Student: What are the two starting sequences? I have the target, a glycosyltransferase from Helicobacter (perhaps one domain of it), as: MQEIIPIVVAFDNNYCIPAGVSLYSMLANAKRERERERVKLFYKIHCLVENLSAENVAKLEETIAPFSAFSSIEFLDITDKELEPRHNYRKLDPLIASEIKKLYLKLNAFSQKRFSKMIMCRFFFASLFPQYDKMIMFDVDTLFVGDISESFFIPLGTHYFGAVREKDLIAINRNSAIK
The binder, a minibinder of 76 residues, starts as: MTKKQKKQFNKIKKFILNNKLYLSKPDGTIVEATKSEVKKILKEIKEAIEIGGISKVVVFAGKSPDDPKFYTFYIK

Backbone model:
């Protein structure tokens, strides 16, 4: 039996090296099985990006390749511009990309300096991934020394996911994604 | 490392030495890190800080195995 742990992160081309360190540390410390080998865990990584170079995509894929037996990575570009077809790299849904752009443009100049377009992507994660009841997001400048799946399996009941108390690890279910 | 980064790294080291670091094995068991594993992990943290761009380190630790928690340390 397999369980999917969706991981959603957002970063631009300038953060490729930290993203690689962060994702590597996450997977290197992740458990692969649950309930005494009855449940296999698979980490599906979705990277929301803007103008990530083909070289950096390849470097990120190479960085996480040692974990390919229990993980996968894909890249979703939030730009409006035409993209050449690339393996594992596609355009974000145009309707959602437009909504992100609209929200960002409503910010004043001070707020635009403070909040990157990548941070604004967080408000749309539930809309982007309607197939998932729960997902984990984090900033790609985070080094993990611990098993991210511990944050995923905390019962959600009427409470926000427990990892949120550290502000850097957030599990989002569909009903709380607006926060 | 900068002076600020070195100070924060030493804070992480002191915290880990005053608590127990916990690791998840691939089979899902949670174990206390051995002294050798702690030394290796501290070296890896130092190297990651030196690469740059990392502003947070998240560790899984506690006083006992019954209630380990994530702790976040800010580098910048």
């Amino acid at each position: 039996m397999q369980e999917i742990i969706p991981i959603v992160v957002a970063f631009d081309n300038n953060y490729c090296i930290p993203a690689g360190v962060s994702l590597y540390s996450m997977l290197a410390n992740a458990k692969r099985e649950r309930e005494r080998e009855r449940v296999k865990l698979f980490y599906k990584i979705h990277c929301l990006v803007e103008n990530l170079s083909a070289e950096n995509v390849a470097k990120l894929e190479e960085t996480i390749a040692p974990f390919s037996a229990f993980s996968s990575i894909e890249f979703l570009d939030i730009t409006d511009k035409e993209l050449e077809p690339r393996h594992n790299y596609r355009k974000l849904d145009p309707l959602i990309a437009s909504e992100i752009k609209k929200l960002y443009l409503k910010l004043n100049a001070f707020s635009q300096k403070r909040f990157s377009k990548m941070i604004m992507c967080r408000f749309f994660f539930a809309s982007l991934f309607p197939q998932y009841d729960k997902m984990i997001m984090f900033d790609v400048d985070t080094l993990f020394v611990g098993d991210i799946s511990e944050s995923f399996f905390i019962p959600l009941g009427t409470h926000y996911f427990g990892a949120v108390r550290e502000k850097d690890l957030i599990a989002i279910n569909r009903n709380s994604a607006i926060k | 490392m900068t002076k600020k980064q070195k100070k924060q790294f030493n804070k992480i080291k002191k915290f880990i030495l005053n608590n127990k670091l916990y690791l998840s094995k691939p089979d899902g068991t949670i174990v206390e890190a051995t002294k050798s594993e702690v030394k290796k992990i501290l070296k890896e943290i130092k190297e990651a800080i030196e690469i740059g761009g990392i502003s947070k380190v998240v560790v899984f630790a506690g006083k006992s195995p019954d209630d380990p928690k994530f702790y976040t340390f800010y580098i910048k």

Tutor: Those are the ones. Everything said here about structure or binding is computed; none of it has been measured.

Student: Where does the binder sit?

Tutor: Mostly against target loops: K31 to E33, and D139 to D147. Two target helices add P18 and V21. The target's L143 and V145 are greasy, while D139, D141 and D147 are acidic. On the binder, helix 2 brings I41, I45 and A48 to the greasy patch, and strand 3 runs alongside, pairing its backbone with the target's D141, L143 and V145. K56 on that strand forms salt bridges with D139 and D141. S24 faces D147, and F70 on strand 4 covers G146 and its neighbors.

Student: Start with the loop between helix 2 and strand 3. What does I54V do?

Tutor: It is predicted to bind far more weakly, so the baseline stays. I54 packs against the target's V21 and D141. Valine is also greasy but slightly smaller, so some lost contact is a plausible inference. The model finds no trustworthy placement for the variant, though, and so small a trim doesn't obviously explain so large a drop.

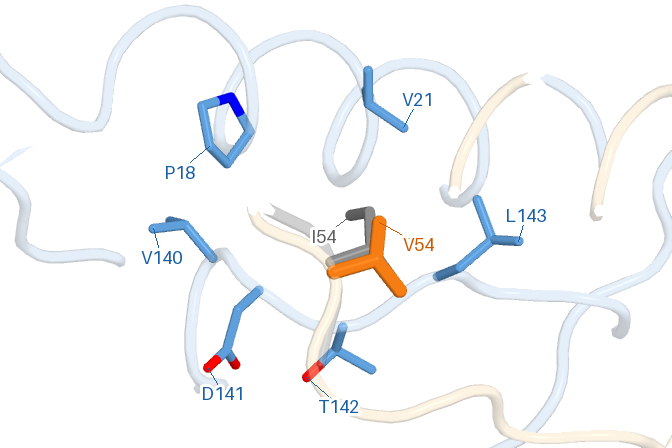
Close-up of I54V, with the old side chain gray, the new one orange and the target's P18, V21, V140, D141, T142 and L143 blue. These views use one predicted model apiece and draw its polar contacts as dashes; the discussion ignores those that don't recur across predictions.

Student: And G53Q/K69L, one mutation next door in the loop and one on strand 4?

Tutor: The calculation strongly disfavors the pair. G53 only grazes the target's P18 and D141, and K69 has no lasting contact with the target. Glutamine puts a sizable side chain where there was none, which may crowd the loop. No reliable pose emerges, so the contacts can't say which mutation does the harm.

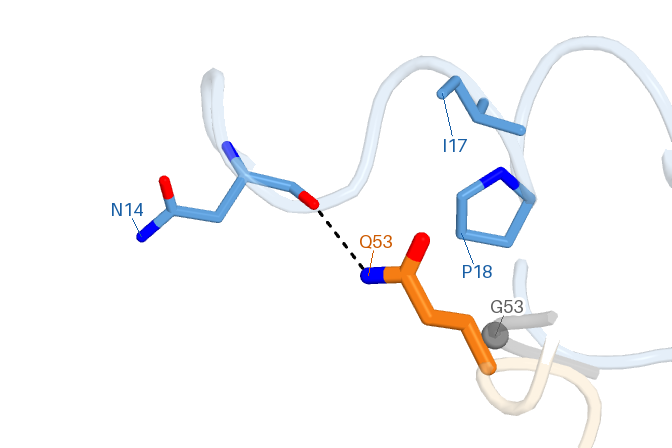
Close-up of G53Q, with the target's N14, I17 and P18.

Student: Back at position 54, how about I54T?

Tutor: This variant is predicted to destabilize the complex severely. Threonine is close to valine in size but carries a hydroxyl, so it offers less grease to the target's V21. That probably hurts, but again there is no dependable pose to show it. What can be said is that neither smaller side chain tried alone replaces I54 in the predictions.

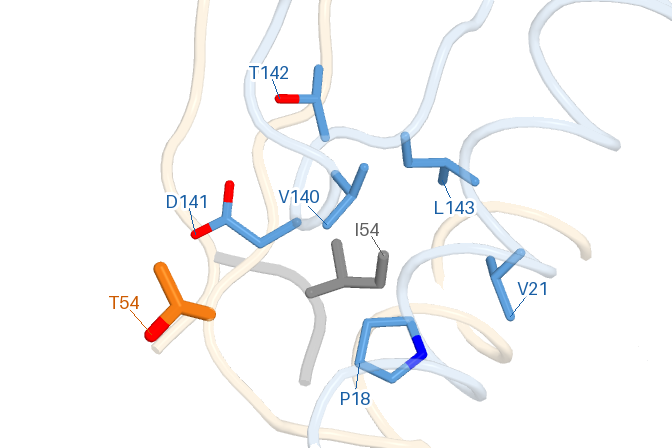
Close-up of I54T laid onto the earlier design's pose, with the target's P18, V21, V140, D141, T142 and L143.

Student: What about P26L/I41G, which changes a loop and helix 2 together?

Tutor: It is predicted to bind much more weakly. P26 packs on the target's R32, and its backbone hydrogen-bonds with R32 and E33. I41 packs on the target's V145. Glycine has no side chain to cover V145, a likely loss. How much P26L adds is unknown, because the two are never separated and the variant has no convincing pose.

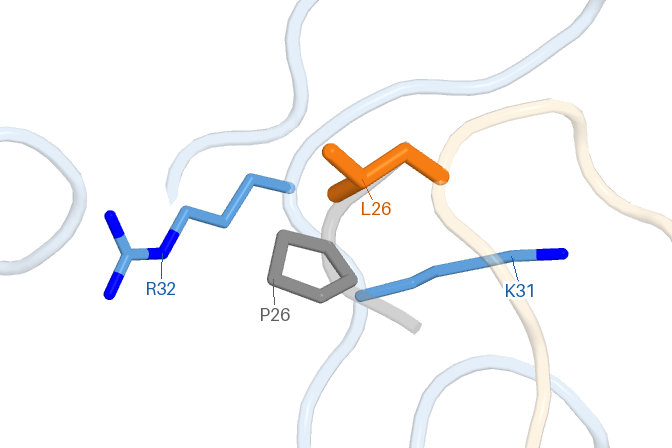
Close-up of P26L laid onto the earlier design's pose, with the target's K31 and R32.

Student: Strand 3 next, with strand 4 again: K56N/K69H?

Tutor: Strongly disfavored. K56 makes salt bridges with the target's D139 and D141, and also packs on T142 and D168. Asparagine is shorter and uncharged, so it can't form those salt bridges, which is a reasonable explanation for much of the loss. K69H comes along too, at a position without steady target contact, so its share stays open. The model doesn't settle on a pose.

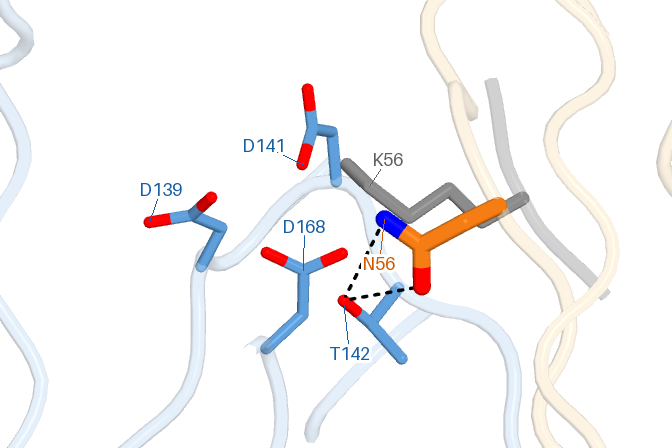
Close-up of K56N, with the target's D139, D141, T142 and D168.

Student: Now the edge near D147. What happens with S24K/D27H?

Tutor: The pair is predicted to weaken binding greatly. S24 on strand 1 hydrogen-bonds to the target's D147 and packs on it; D27, in the loop after it, lightly touches the target's E33 and E37. On charge alone, lysine beside D147 looks attractive, so the contacts don't explain this result. Lysine is much bulkier than serine, which may matter, but with no confident placement that is only a guess.

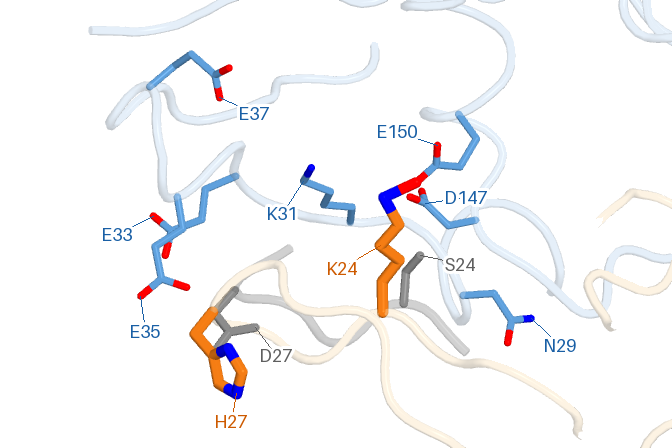
Close-up of S24K/D27H, with the target's N29, K31, E33, E35, E37, D147 and E150.

Student: And the opposite charge there, S24E/K56Y?

Tutor: The calculation rejects this one heavily as well. S24E sets a negative charge near the target's D147, and K56Y removes the positive charge that pairs with D139 and D141. Both changes make the electrostatics less favorable, a likely reason for the drop, though the two can't be weighed against each other. The new contacts can't be read with any confidence.

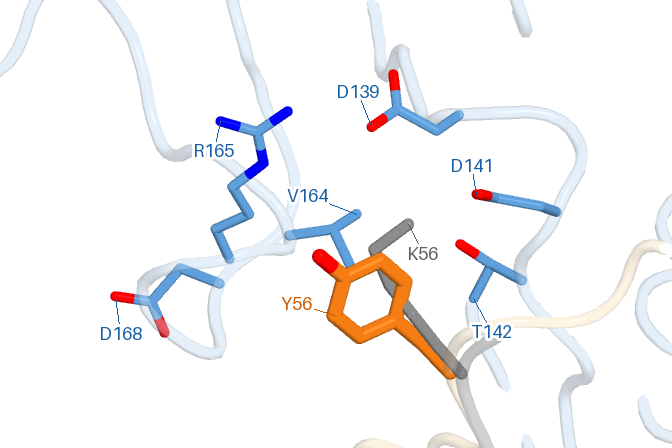
Close-up of K56Y, with the target's D139, D141, T142, V164, R165 and D168.

Student: Suppose position 24 changes alone, to S24T?

Tutor: This variant is predicted to bind more tightly, and T24 joins the baseline. The hydrogen bond to the target's D147 disappears, but T24 packs on both D147 and K31. The extra methyl group probably supplies that wider contact. There is a price: L21 no longer packs on the target's V145, nor V58 on T142. The calculation still favors the trade.

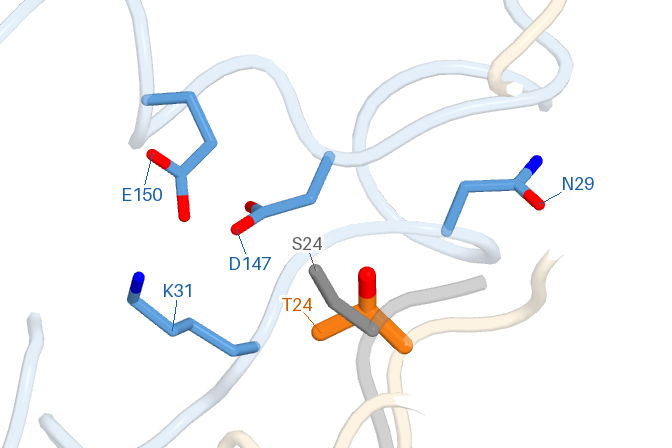
Close-up of S24T, with the target's N29, K31, D147 and E150.

Student: With T24 in place, can K56 become the other long basic residue? That's K56R/F70K.

Tutor: It is predicted to bind far more weakly. K56R keeps the positive charge facing the target's D139 and D141, so charge loss there can't be the reason. F70K swaps an aromatic ring, packed on the target's G146, D147 and E150, for a charged chain, and losing that greasy surface may be costly. Neither mutation is tested alone, and no firm pose is available, so arginine at 56 isn't ruled out by itself.

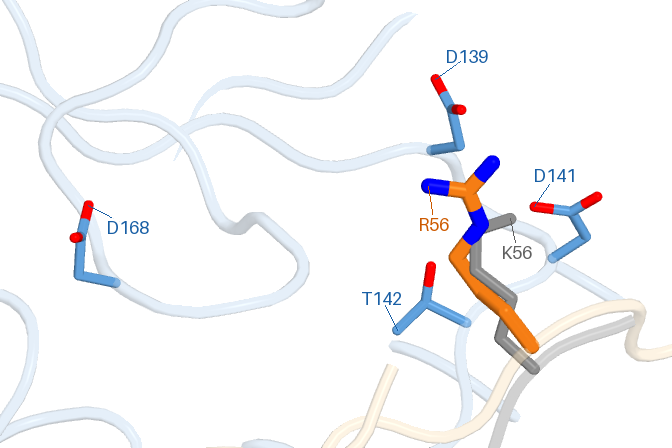
Close-up of K56R, with the target's D139, D141, T142 and D168.

Student: Then test position 70 by itself, on strand 4: F70H?

Tutor: The complex is predicted to be strongly destabilized. Here the contacts can be read: F70's packing on the target's G146, D147 and E150 gives way to a hydrogen bond from the H70 side chain to the backbone of D147. The binder also shifts, and F60 loses its backbone hydrogen bond with the target's V145. One polar contact apparently doesn't repay the lost packing and the disturbed strand.

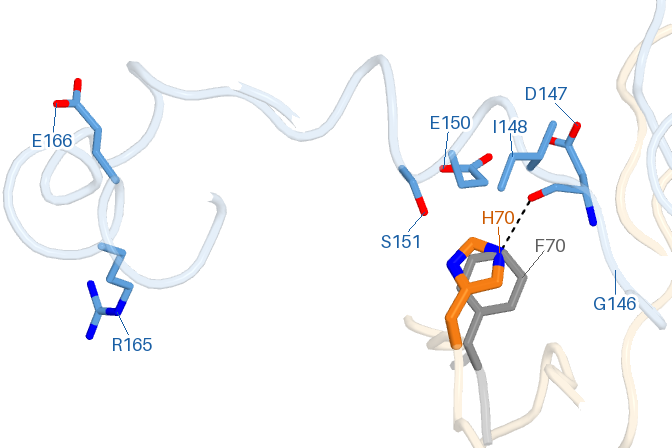
Close-up of F70H, with the target's G146, D147, I148, E150, S151, R165 and E166.

Student: Would larger residues fill the area near P18? Try G52F/I54W.

Tutor: Strongly disfavored. G52, at the end of helix 2, barely meets the target's P18, while I54 packs on V21 and D141. The pair adds two big aromatic side chains close together, so crowding is a fair suspicion. The model gives no pose clear enough to confirm it, or to divide the blame.

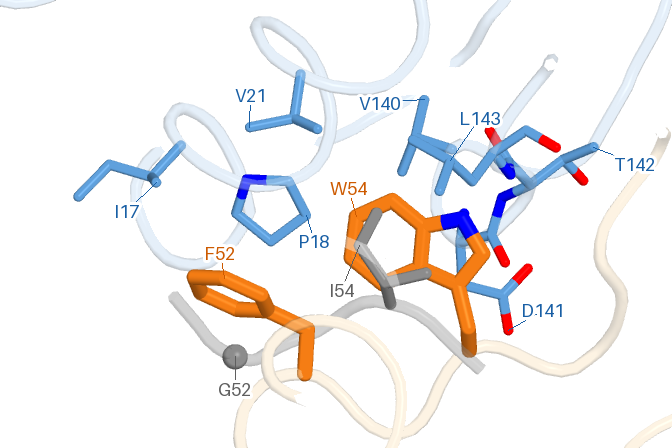
Close-up of G52F/I54W, with the target's I17, P18, V21, V140, D141, T142 and L143.

Student: What about a smaller aromatic at 54, with a trim on strand 3: I54F/V59A?

Tutor: It is predicted to bind much more weakly. V59 packs on the target's V145, and alanine offers less greasy surface for that, a probable cost. Phenylalanine at 54 keeps the grease but changes the shape, and its own effect is hidden by the partner mutation. Once more, the predicted complex is too uncertain to interpret.

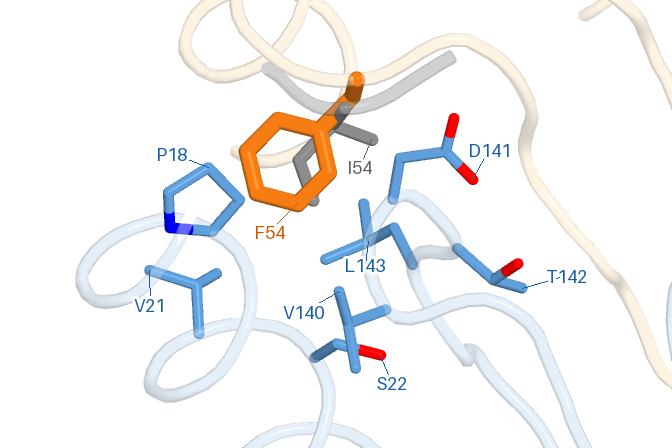
Close-up of I54F, with the target's P18, V21, S22, V140, D141, T142 and L143.

Student: Turn to the greasy patch itself. How does I45V/F60M fare?

Tutor: Much worse in the predictions. I45, on helix 2, packs on the target's L143 and V145; V45 keeps only L143, in line with its smaller size. On strand 3, F60 loses its backbone hydrogen bond with V145, and M60 merely brushes G146. Both changes loosen the hold around V145, but their separate costs are unknown.

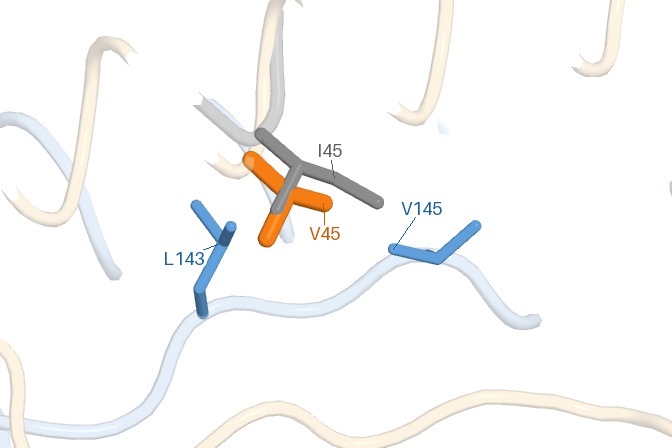
Close-up of I45V, with the target's L143 and V145.

Student: And G28V/F70E, on strands 2 and 4?

Tutor: The calculation disfavors it strongly, despite some gains. V28 packs on the target's R32 and E33, where G28 hardly touched, and I30 now packs on K31. Against that, E70 does little more than graze S151, T24 lets go of D147, and P26 loses both its packing on R32 and its backbone bond there. A negative charge at 70, near the target's D147 and E150, is a likely source of repulsion, but G28V could contribute too.

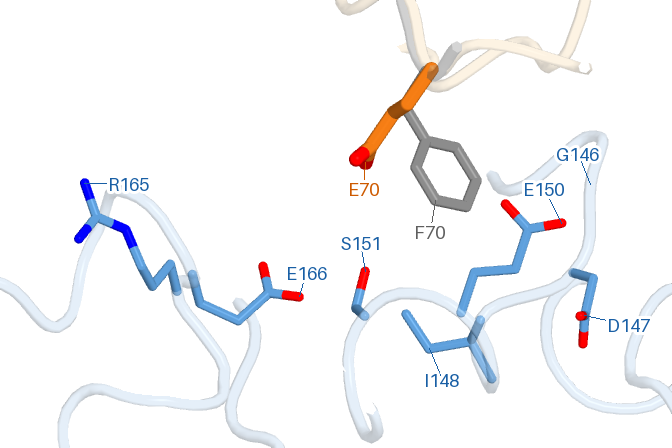
Close-up of F70E, with the target's G146, D147, I148, E150, S151, R165 and E166.

Student: What about gentler growth, G52A/V58I, at the end of helix 2 and on strand 3?

Tutor: The pair is predicted to stabilize the complex, and both mutations enter the baseline. A52 packs on the target's V21. I58 packs on T142, F144 and I172 while keeping its backbone hydrogen bonds with L143 and V145. I54 also gains L143, although T24 loses K31. A little more greasy surface in both places plausibly helps; which mutation matters more isn't known.

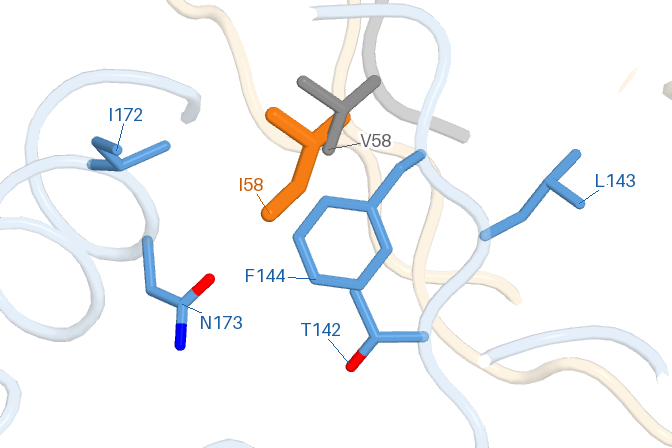
Close-up of V58I, with the target's T142, L143, F144, I172 and N173.

Student: From that baseline, what does F70L/Y74D do on strand 4?

Tutor: It is predicted to bind more tightly, so L70 and D74 are carried forward. L70 still packs on the target's G146 but gives up E150. Y74 only grazed N173 and S176, and D74 touches nothing steadily. T24 regains its packing on K31. Leucine stays greasy, which suits G146, yet the contacts around 70 and 74 shrink, so they don't really explain the gain, nor show which mutation earns it.

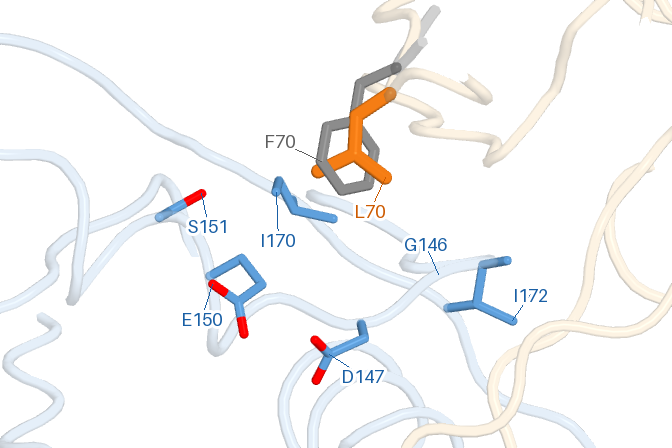
Close-up of F70L, with the target's G146, D147, E150, S151, I170 and I172.

Student: Could position 54 take leucine, with serine back at 24? That's T24S/I54L.

Tutor: This variant is predicted to bind far more weakly. S24 recovers the hydrogen bond to the target's D147 but drops K31. L54 keeps P18 and D141 and loses V21 and L143. Leucine is the same size as isoleucine but branches differently, so shape may matter here. K56 gains a salt bridge with D141, and I58 a backbone hydrogen bond with G146, but these don't rescue the prediction. The two mutations remain entangled.

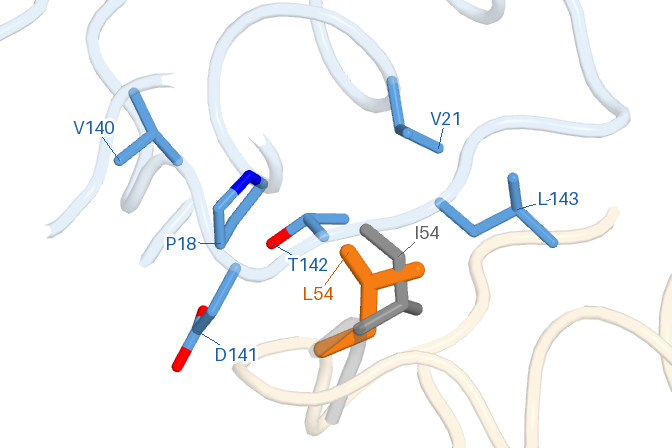
Close-up of I54L, with the target's P18, V21, V140, D141, T142 and L143.

Student: And leucine on helix 2, with a charge in the loop: I45L/G53D?

Tutor: It is predicted to bind more weakly, though the drop is less drastic than most. L45 holds the target's L143 but loses V145. D53 brushes only D141, and I54 loses P18. Placing an acid near the target's acidic D141 probably doesn't help, but the loss can't be assigned to either mutation, and the baseline stands.

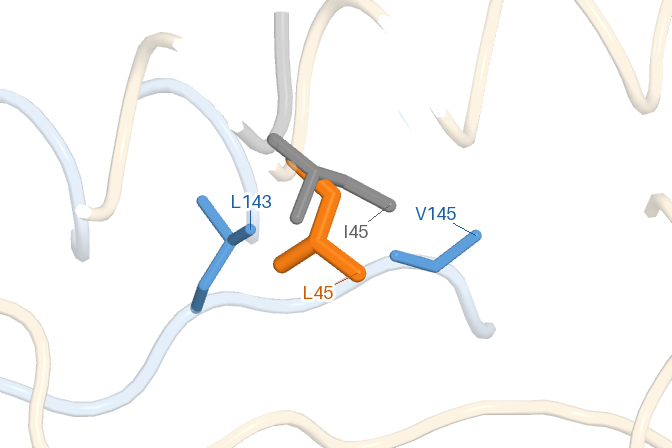
Close-up of I45L, with the target's L143 and V145.

Student: So which design is the overall best?

Tutor: The one with S24T, G52A, V58I, F70L and Y74D, predicted to bind far more tightly than the start: MTKKQKKQFNKIKKFILNNKLYLTKPDGTIVEATKSEVKKILKEIKEAIEIAGISKVIVFAGKSPDDPKLYTFDIK

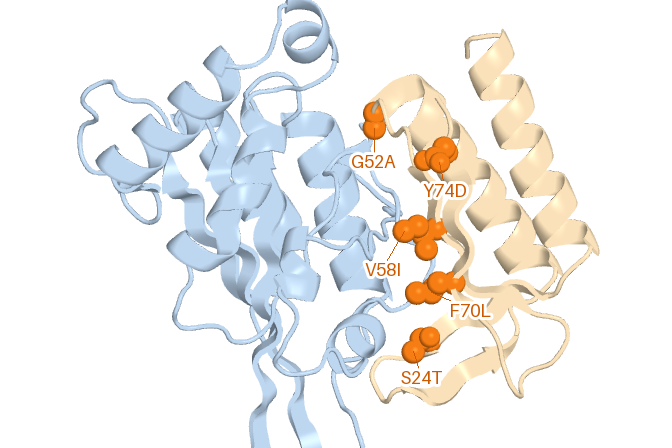
The whole final complex, with the target pale blue, the binder pale orange and the side chains that differ from the start as orange spheres.

Student: What does this target want from a binder, then?

Tutor: The predictions favor a greasy core with a few well-placed polar contacts. I41, I45, A48, V57 and V59 cover the target's L143 and V145, and strand 3 adds backbone hydrogen bonds with D141, L143 and V145. Both replacements at 45, valine and leucine, lose V145 and score worse, though each comes with a partner mutation.

Position 54 looks the least forgiving. Isoleucine reaches the target's P18, V21, D141 and L143, and every substitute is disfavored: valine and threonine alone, the larger residues and leucine only in pairs. Nearby, A52 and I58 suit modest greasy growth, as a pair, while the bulky G52F/I54W fails. At 53, glycine is the safer choice, since both replacements sit in disfavored pairs.

At 56, keep lysine facing the target's D139 and D141. Losing the charge is disfavored in both pairs that do so, and arginine is unproven. At 24, small threonine beside K31 and D147 is favored; the charged residues fail there, but only in company. At 70, choose a greasy side chain against G146: histidine alone is strongly disfavored, as are the pairs with lysine or glutamate, while leucine is favored alongside Y74D. Keep P26 by R32 and E33 too, with the caution that its only test is tied to the loss of I41.